Biochemist: The target is a transcriptional regulator from Burkholderiales, possibly just one of its domains: MKVGIATVEKYKARTMAIARGEYVPSADEPKAWFRSLETLAQVLSAKNRALLALIAETNPASLNELVEKAGRAKSNLSRTLRTMESYGLVHFEEGHRREIAPRVTYSGVELEMTFQ

The starting antibody Fv, numbered sequentially along each chain, is: VH: DVQLQESGPSLVKPSQTLSLTCSVTGDSFDFESWSWIRKFPGNRLEYMGYVNIAGRAYYNPSLKSRISITRDTSKNQYYLDLNSVTTEDTATYYCANNELDYWGQGTLVTVSA VL: DIVLTQSPATLSVTPGNSVSLSCRASQSDGDESHWYQQKSHESPRLLIKYASELHSGIPSRFRGRGRGTRFRLSINSVETEDFGMYFCQQTYLITYTFGGGTKLEIK

A model of the two together, with the target as the first chain:
């Protein structure tokens, strides 16, 4: 999954350039944007990367099954999973018996940033 | 400092598709997930679904055979399509961010023959 | 499927008095509860996040609490601008559910 970093001001400038016909977005652009590297680091912390790895390894059938395997509070996992889902790192599938199962959407994350 | 504005028809005939647009102004379109909610006569709220930053959508199961939520980053807009409407779909439709702390003004859609 | 039951359906109060609104979930999902206000001809307004977190710009006379299947919104010393509809809402992963609402009206 390709991700990008943009400040609010930088992304607003991009949006205006698109509207004026000065910039045409490519199909290769990031699928998700983070406001800062600090935000990216919070979402992809060591703890959250371990959670993603656990999901990928075990393919849990439900949030309850993941709670048992992760040893974390259910409300904490639910909030974390929704945050990761909002960025496209996780998605949810209807599993057996209509349970909602978390899945890792991509095998990894690719960050592209410039130093300008 | 996000502003949302719903637009679309105020009257739709039964069996047609209800199509609404939410226009987002301010700083955050590409950094947020975007929701649709409706309020029926009698003041009942129903969450309809959302589209995330990456363009994946999730829907209320009661609607999932009829609903589509999509986004267009180049226009700072996201859309609701609700197929095969009936008079029971008459409601005020709101767009909002996914945390539901920014809401549009709402647009009343009446489904009537 | 989770059903949120709000009680009472209508609550009449004299300004200056305090009230408490109840929300009960049919199941404990171990997740998030939130409270919204909607006045006539206005959009809903977030008051309380995560059962007890006061949203930015909301007066401190509003207070939320609860756990499991039972949640309450308290308004200390009700002011005239507080009259309107109040909704609880619960989130479980991708599922969002609203309660039926409580109408707060002047006595």
């Amino acid at each position: 999954m390709k991700v990008g970093i943009a400040t609010v001001e930088k992304y607003k400038a991009r949006t205006m350039a698109i509207a004026r016909g000065e910039y045409v977005p490519s199909a290769d652009e990031p699928k998700a944007w983070f406001r800062s590297l600090e935000t990216l680091a919070q979402v992809l912390s060591a703890k959250n990367r371990a959670l993603l790895a656990l999901i990928a390894e075990t393919n849990p059938a439900s949030l309850n099954e993941l709670v048992e395997k992760a040893g974390r509070a259910k409300s904490n996992l639910s909030r974390t999973l929704r945050t990761m889902e909002s960025y496209g790192l996780v998605h949810f599938e209807e599993g057996h018996r209509r349970e909602i199962a978390p899945r890792v959407t991509y095998s990894g994350v690719e960050l592209e940033m410039t130093f300008q | 400092d996000v502003q949302l504005q719903e637009s679309g028809p105020s009257l739709v005939k039964p069996s047609q598709t209800l199509s609404l647009t939410c226009s987002v102004t301010g700083d955050s379109f590409d950094f947020e997930s975007w929701s649709w909610i409706r309020k029926f006569p009698g003041n009942r709220l129903e969450y309809m679904g959302y589209v995330n930053i990456a363009g994946r959508a999730y829907y209320n199961p009661s609607l999932k055979s009829r609903i589509s939520i999509t986004r267009d980053t180049s226009k700072n807009q996201y859309y609701l399509d609700l197929n095969s409407v009936t008079t029971e779909d008459t409601a005020t439709y709101y767009c909002a961010n996914n945390e539901l702390d920014y809401w549009g003004q709402g647009t009343l859609v009446t489904v009537s023959a | 499927d989770i059903v949120l039951t709000q009680s009472p359906a209508t609550l009449s109060v004299t300004p200056g008095n305090s009230v408490s609104l109840s929300c009960r979930a049919s199941q404990s999902d171990g997740d998030e509860s939130h409270w919204y206000q909607q006045k006539s001809h206005e959009s809903p307004r977030l008051l309380i996040k995560y059962a007890s977190e006061l949203h930015s710009g909301i007066p401190s006379r509003f207070r939320g609490r609860g756990r499991g299947t039972r949640f309450r919104l308290s308004i200390n010393s009700v002011e005239t601008e507080d009259f309107g509809m109040y909704f609880c809402q619960q989130t479980y992963l991708i599922t969002y559910t609203f309660g039926g609402g409580t109408k707060l009206e002047i006595k």

Every structure and outcome we discuss is computed, and none comes from an assay.

How would you describe the impact of light-chain Tyr50Trp on binding?

Structural biologist: Negligible, most likely. This CDR-L2 tyrosine rests against the target's Arg79, and tryptophan does the same. Either ring can lie along an arginine side chain, so the larger one seems to add nothing. The starting design remains the parent.

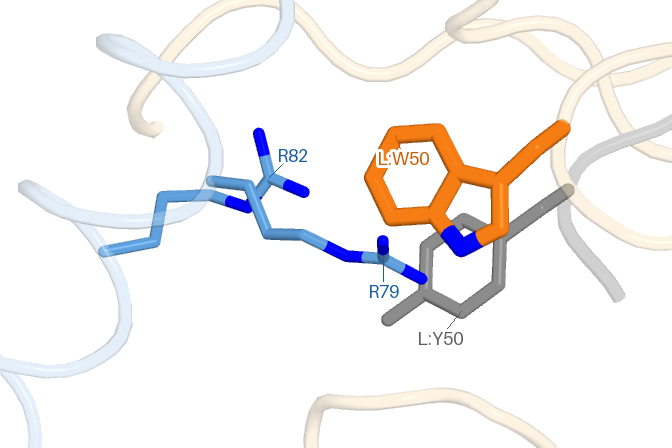
Light-chain Tyr50Trp near target Arg79 and Arg82, with the old side chain gray, the new one orange and target residues blue. Here and below, any dashes link polar atoms that lie close in one sampled model; the text goes by what most predictions agree on, which may be fewer bonds.

Biochemist: Is heavy-chain Ile53Gln a gain-of-affinity replacement?

Structural biologist: Yes, predicted affinity improves, and this becomes the parent. In CDR-H2, isoleucine contacts the target's Ser86 and Tyr87, with a backbone-to-backbone hydrogen bond to Ser86. Glutamine keeps only the Tyr87 contact here, while the backbone of heavy-chain Asp27 gains a hydrogen bond to target Arg35. The local contacts don't explain the improvement.

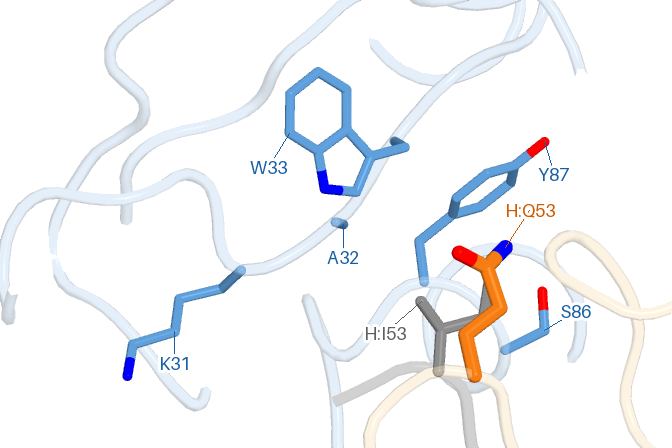
Heavy-chain Ile53Gln with target Trp33, Ser86 and Tyr87.

Biochemist: Should I worry that light-chain Thr95Tyr might wreck binding?

Structural biologist: No, it is predicted to enhance it. Threonine in CDR-L3 only grazes the target's Ile100. Tyrosine lies against Glu94, Arg98 and Ile100 and hydrogen-bonds to Glu94, so its reach and hydroxyl probably both help. Nearby, light-chain Tyr92 trades target Lys74 for Ile100, and heavy-chain Lys64 makes a salt bridge with Glu94. This design is the new parent.

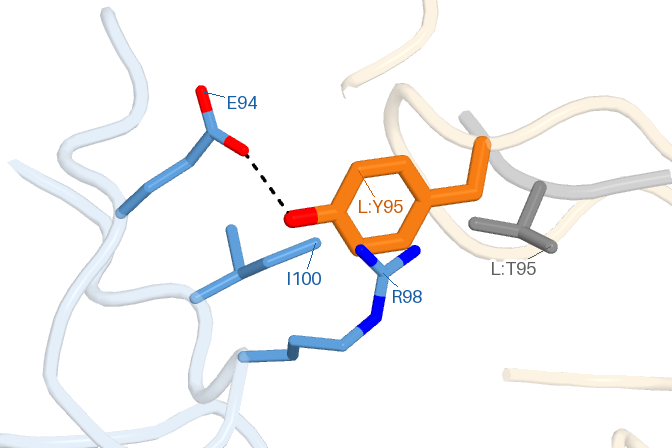
Light-chain Thr95Tyr with target Glu94, Arg98 and Ile100.

Biochemist: What impact does light-chain Tyr92Ser have?

Structural biologist: A negative one, most likely. The tyrosine, also in CDR-L3, sits against the target's Ile100, whereas serine holds no lasting contact with the target. Losing that nonpolar cover is the probable cost, so the parent keeps tyrosine.

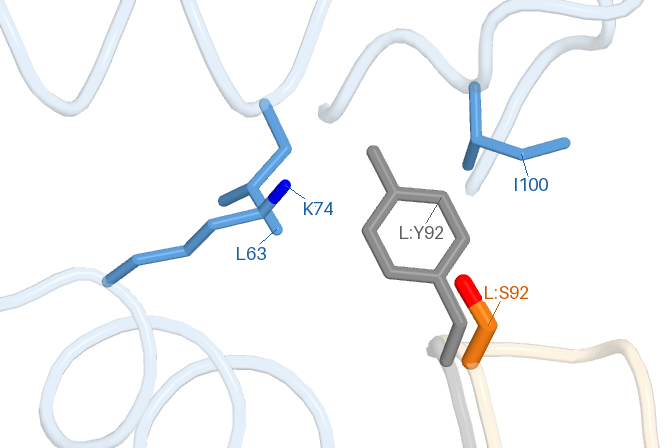
Light-chain Tyr92Ser with target Leu63, Lys74 and Ile100.

Biochemist: Does light-chain Tyr92Leu raise affinity?

Structural biologist: No, it reduces predicted affinity. Leucine gives up the target's Ile100 and merely brushes Leu63 and Lys74. Hydrophobicity alone appears insufficient, and the ring's shape or reach may matter. The parent stands.

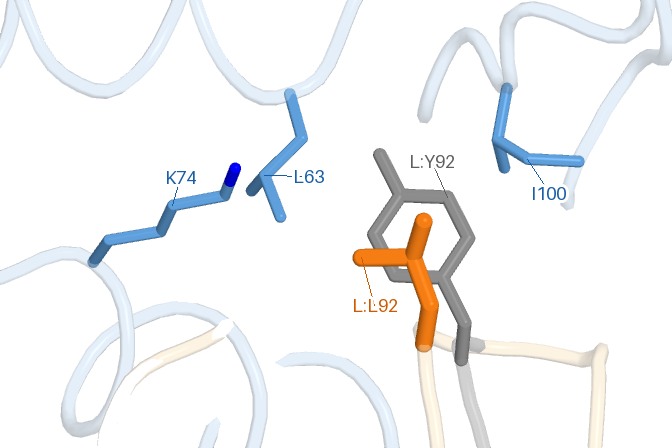
Light-chain Tyr92Leu with target Leu63, Lys74 and Ile100.

Biochemist: Is there reason to fear for binding with heavy-chain Asp30Ile?

Structural biologist: No, the model has it improving. In CDR-H1, aspartate lies against the target's Tyr11 and Trp33, forms a salt bridge with Arg14 and bonds to Tyr11 through its backbone. Isoleucine drops the polar links but keeps both rings, which plausibly prefer a nonpolar neighbor to a charge. Heavy-chain Phe31 also exchanges Tyr11 for target Ala6, and heavy-chain Asn76 in the framework gains a hydrogen bond to Tyr11. This becomes the parent.

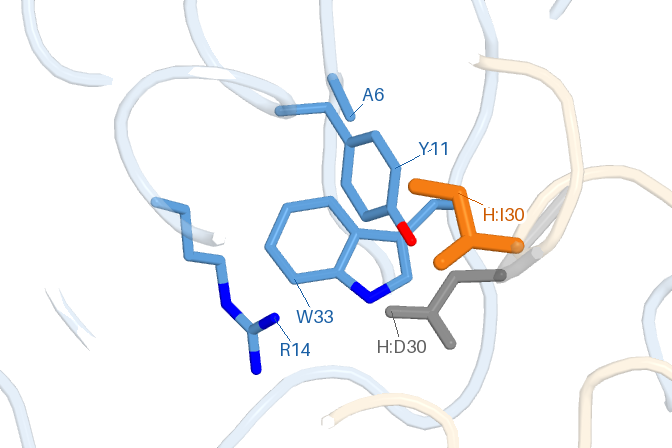
Heavy-chain Asp30Ile with target Tyr11, Arg14 and Trp33.

Biochemist: How would you describe the effect of heavy-chain Tyr58Asp?

Structural biologist: Strongly negative, by prediction. This CDR-H2 tyrosine lies against the target's Glu85 and Phe92 and hydrogen-bonds to the Phe92 backbone. Aspartate loses all that and puts a negative charge near Glu85, which probably repels it. The salt bridge from heavy-chain Lys64 to target Glu94 also goes. Tyrosine stays.

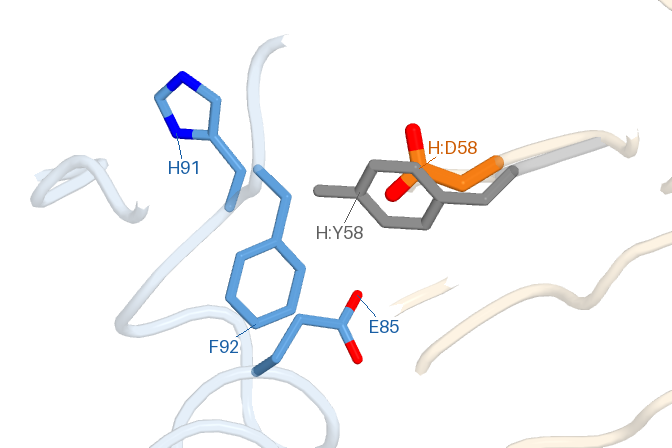
Heavy-chain Tyr58Asp with target Glu85, His91 and Phe92.

Biochemist: Is light-chain Tyr92Leu a gain in the current parent, which carries heavy-chain Ile30?

Structural biologist: No, predicted affinity falls sharply. Leucine now settles against the target's Leu63 and Lys74, but again leaves Ile100. Although light-chain Leu93 gains contacts, heavy-chain Ile30, Phe31 and Asn76 lose theirs with target Trp33, Ala6 and Tyr11, respectively. Those distant losses may explain the larger penalty, and the parent is unchanged.

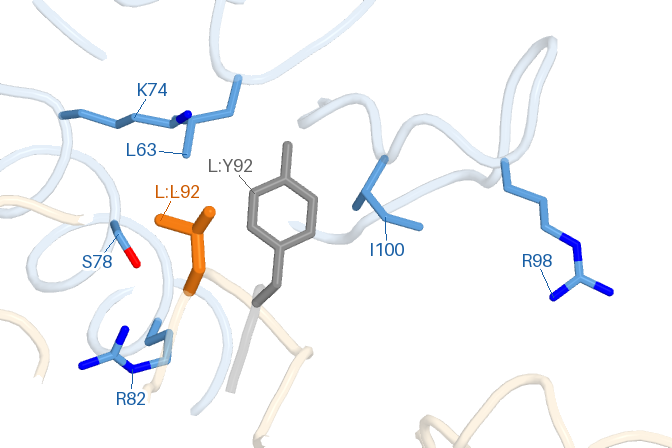
Light-chain Tyr92Leu with target Leu63, Lys74, Ser78 and Ile100.

Biochemist: Could heavy-chain Phe31Asn damage binding?

Structural biologist: Yes, binding is predicted to worsen. This CDR-H1 phenylalanine nestles among the target's Ala6, Trp33, Phe34 and Arg35. Asparagine leaves that patch to contact and hydrogen-bond with target Tyr87. A small amide apparently can't make up for a ring in largely nonpolar surroundings, so phenylalanine is retained.

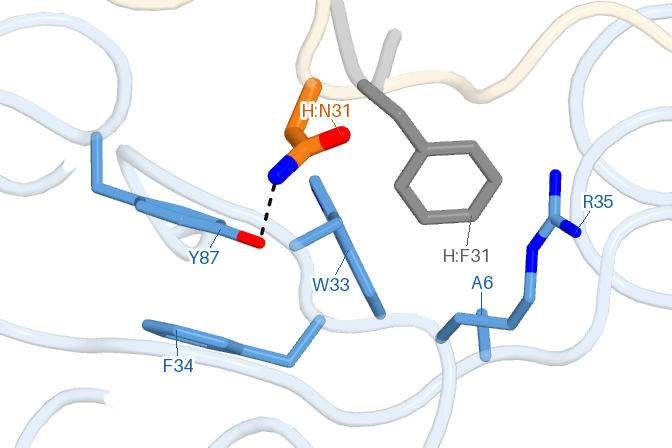
Heavy-chain Phe31Asn with target Ala6, Trp33, Phe34, Arg35 and Tyr87.

Biochemist: What does heavy-chain Gln53Tyr do to binding?

Structural biologist: It most likely weakens it. In this parent, glutamine hydrogen-bonds to the target's Trp33 backbone, touches Tyr87 and has a backbone-to-backbone bond with Ser86. Tyrosine turns instead to target Ala32 and Tyr11, bonding to the latter, while heavy-chain Ile30 loses Trp33 and heavy-chain Asn76 loses Tyr11. The ring may intrude on a patch its neighbors already serve. Glutamine stays, and its amide's bond to Trp33 suggests why it also outdoes isoleucine.

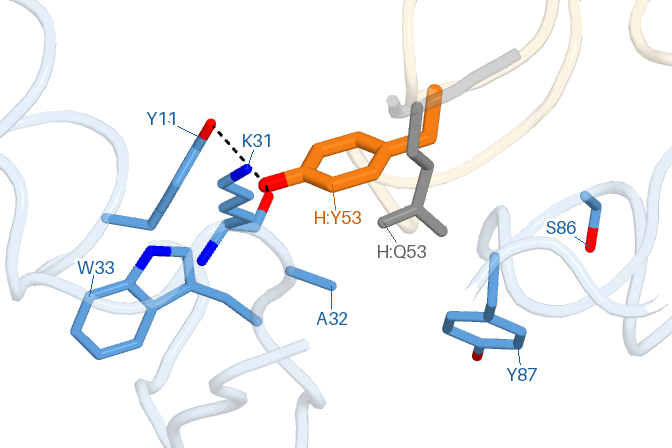
Heavy-chain Gln53Tyr with target Tyr11, Ala32, Trp33, Ser86 and Tyr87.

Biochemist: Does affinity go up with light-chain Tyr96Gln?

Structural biologist: No, the computed affinity goes down. This CDR-L3 tyrosine hydrogen-bonds to the target's Arg82, which glutamine hardly reaches. The antibody also shifts on the target, gaining some contacts and losing others, including the heavy-chain Lys64 salt bridge. Tyrosine may help fix the orientation, and the parent keeps it.

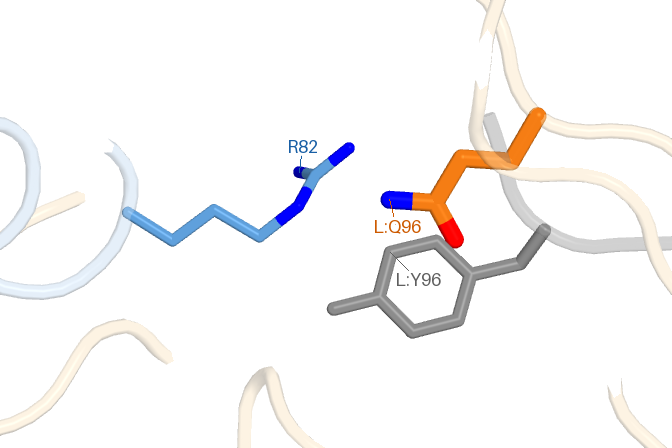
Light-chain Tyr96Gln with target Arg82.

Biochemist: I'm uneasy about heavy-chain Tyr50Lys. Should I be?

Structural biologist: Yes, weaker binding is expected. This CDR-H2 tyrosine both rests against the target's Glu85 and hydrogen-bonds to it. Lysine forms a salt bridge instead, but heavy-chain Ile30 and Phe31 lose their hold on target Trp33. A flexible charged chain, costly to strip of water, may support this interface less well than a rigid ring. The parent stays as it is.

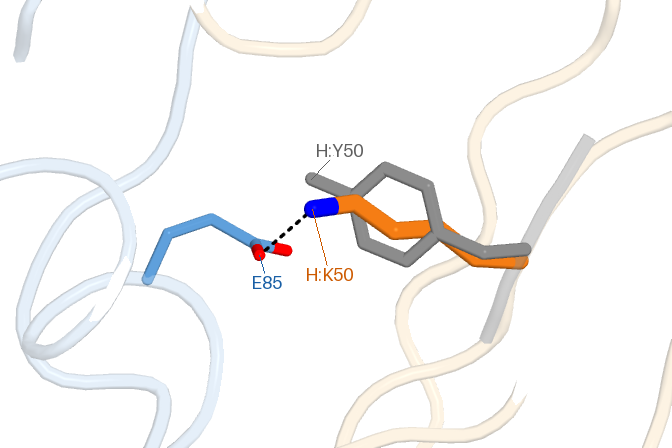
Heavy-chain Tyr50Lys with target Glu85.

Biochemist: How would you rate the impact of heavy-chain Tyr58Trp?

Structural biologist: Very negative, most likely. Tryptophan keeps neither tyrosine's contacts with target Glu85 and Phe92 nor its bond to the Phe92 backbone, and finds no stable alternative. CDR-H1 loses contacts too. Being aromatic seems insufficient when the ring is bulkier and lacks the hydroxyl, so we keep the parent.

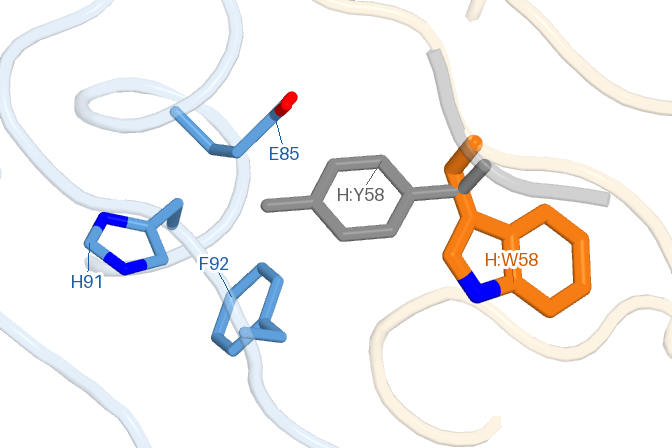
Heavy-chain Tyr58Trp with target Glu85, His91 and Phe92.

Biochemist: Is light-chain Tyr92Pro an affinity-raising replacement?

Structural biologist: No, it lowers affinity in the prediction. Proline's backbone hydrogen-bonds to the target's Ser78, but the Ile100 contact disappears, and light-chain Ile94 and Tyr95 no longer rest against target Glu94. Proline may distort the loop, though what it shares with serine and leucine is the loss of Ile100. Tyrosine remains.

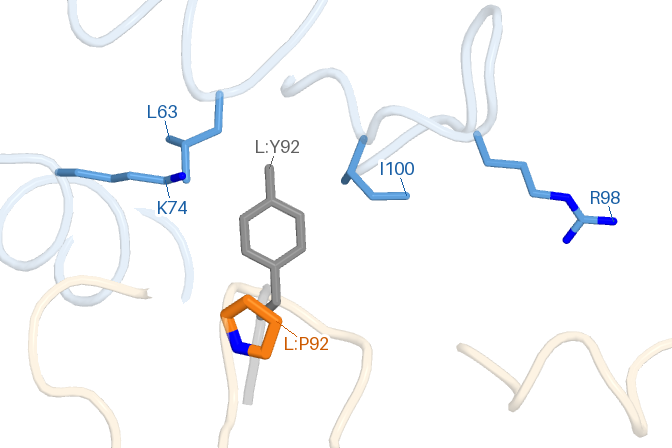
Light-chain Tyr92Pro with target Leu63, Lys74 and Ile100.

Biochemist: Might heavy-chain Tyr58Gln spoil binding?

Structural biologist: Yes, it is predicted to be far worse. Glutamine preserves the hydrogen bond to the target's Phe92 backbone but not the close fit against Glu85 and Phe92, and several distant heavy-chain contacts lapse. Taken with aspartate and tryptophan, this suggests the bond needs tyrosine's well-fitted ring behind it. The parent holds.

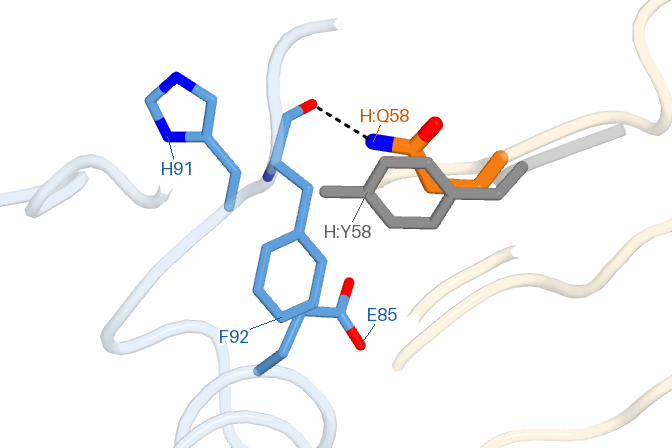
Heavy-chain Tyr58Gln with target Glu85, His91 and Phe92.

Biochemist: What effect would you expect from light-chain Gln27Ile?

Structural biologist: Next to none, by prediction. This CDR-L1 glutamine skims the target's Arg98, and isoleucine sits against it more fully. Touching a flexible loop arginine is probably worth little, and the replacement is not carried forward.

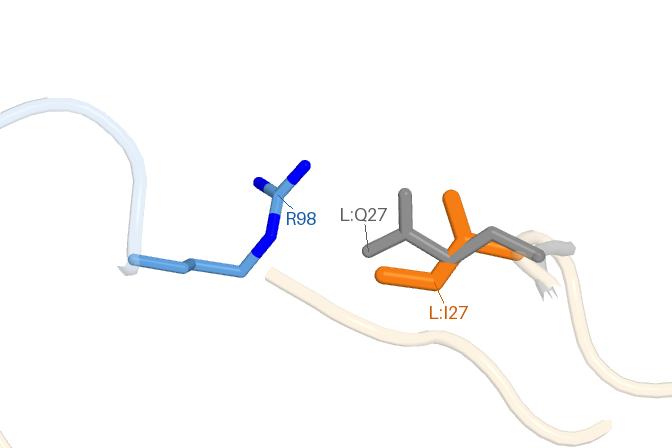
Light-chain Gln27Ile with target Arg98.

Biochemist: Does heavy-chain Ala54Asp bring a gain in affinity?

Structural biologist: No, modelled affinity drops. In CDR-H2, alanine is only in faint contact with the target's Lys31, Tyr87 and Gly88, and aspartate just as faintly with Lys31, Gly88 and Tyr106. No salt bridge forms with Lys31, so the charge may go uncompensated, though these contacts explain little. Alanine stays.

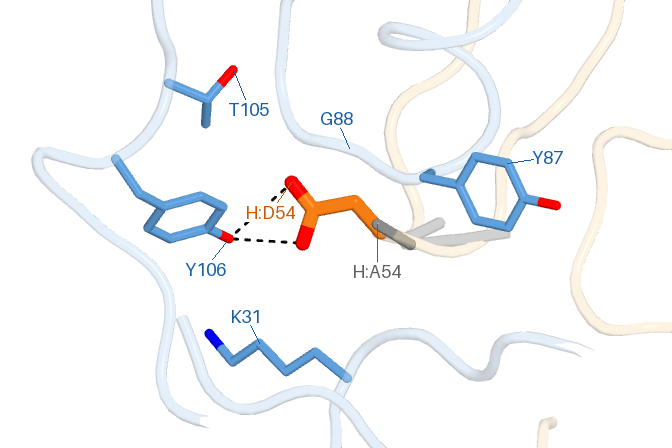
Heavy-chain Ala54Asp with target Lys31, Tyr87, Gly88 and Tyr106.

Biochemist: Should light-chain Tyr95Leu concern me?

Structural biologist: Yes, binding is predicted to weaken. Leucine still meets the target's Ile100 but loses tyrosine's contact and hydrogen bond with Glu94. Threonine doesn't engage Glu94 either, so spanning both residues is probably tyrosine's advantage. The parent is retained.

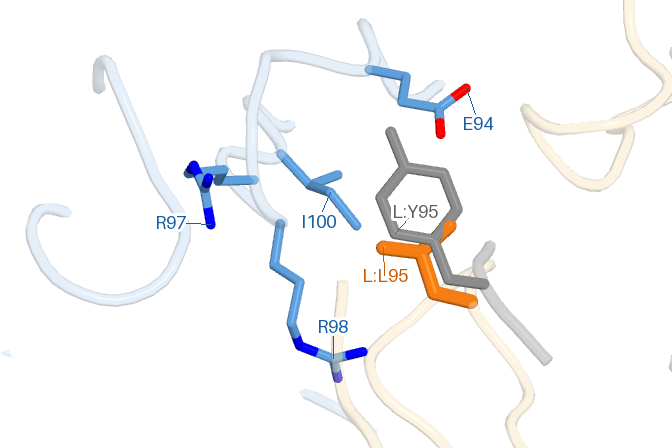
Light-chain Tyr95Leu with target Glu94, Arg98 and Ile100.

Biochemist: Which design is best overall?

Structural biologist: The one combining heavy-chain Asp30Ile/Ile53Gln with light-chain Thr95Tyr. It is predicted to bind far better than the starting design, with a confidently modelled interface.

Its sequence is: VH: DVQLQESGPSLVKPSQTLSLTCSVTGDSFIFESWSWIRKFPGNRLEYMGYVNQAGRAYYNPSLKSRISITRDTSKNQYYLDLNSVTTEDTATYYCANNELDYWGQGTLVTVSA VL: DIVLTQSPATLSVTPGNSVSLSCRASQSDGDESHWYQQKSHESPRLLIKYASELHSGIPSRFRGRGRGTRFRLSINSVETEDFGMYFCQQTYLIYYTFGGGTKLEIK

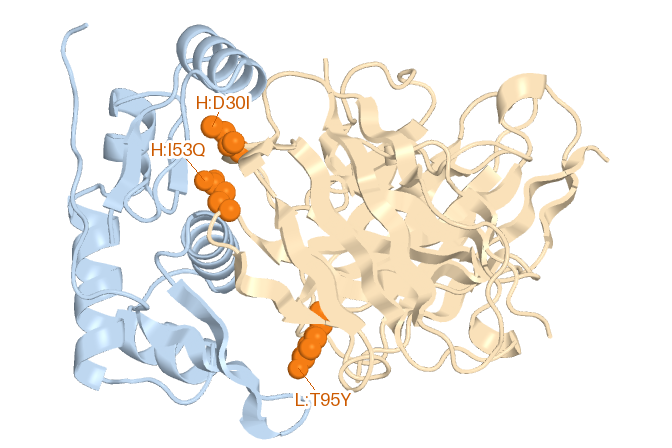
The whole final complex, with the target pale blue, the binder pale orange and side chains that differ from the start as orange spheres.

Biochemist: So what does this target want from a binder?

Structural biologist: The predictions favor nonpolar side chains against the target's Tyr11, Trp33 and Phe34 patch, supplied by heavy-chain Ile30 and Phe31, with heavy-chain Gln53 offering an amide to the Trp33 backbone. Around target Glu85 and Phe92, they favor tyrosines that combine a close fit with a hydrogen bond, at heavy-chain 50 and especially 58, where every replacement tried is heavily penalized.

In the light chain they favor Tyr92 against target Ile100, Tyr95 spanning Ile100 and Glu94, and Tyr96 bonding to Arg82. Light-chain Leu93 and Ile94 contact target Phe92 and Ile100, and light-chain Asp29 and Glu32 pair with target Lys74 and Arg82, though none of these is varied here. The replacements at light-chain 27 and 50 make little difference.

The predictions argue against aspartate at heavy-chain 30, 54 or 58, bulkier rings at heavy-chain 53 or 58, and trading a well-seated aromatic side chain for a new hydrogen bond or salt bridge alone.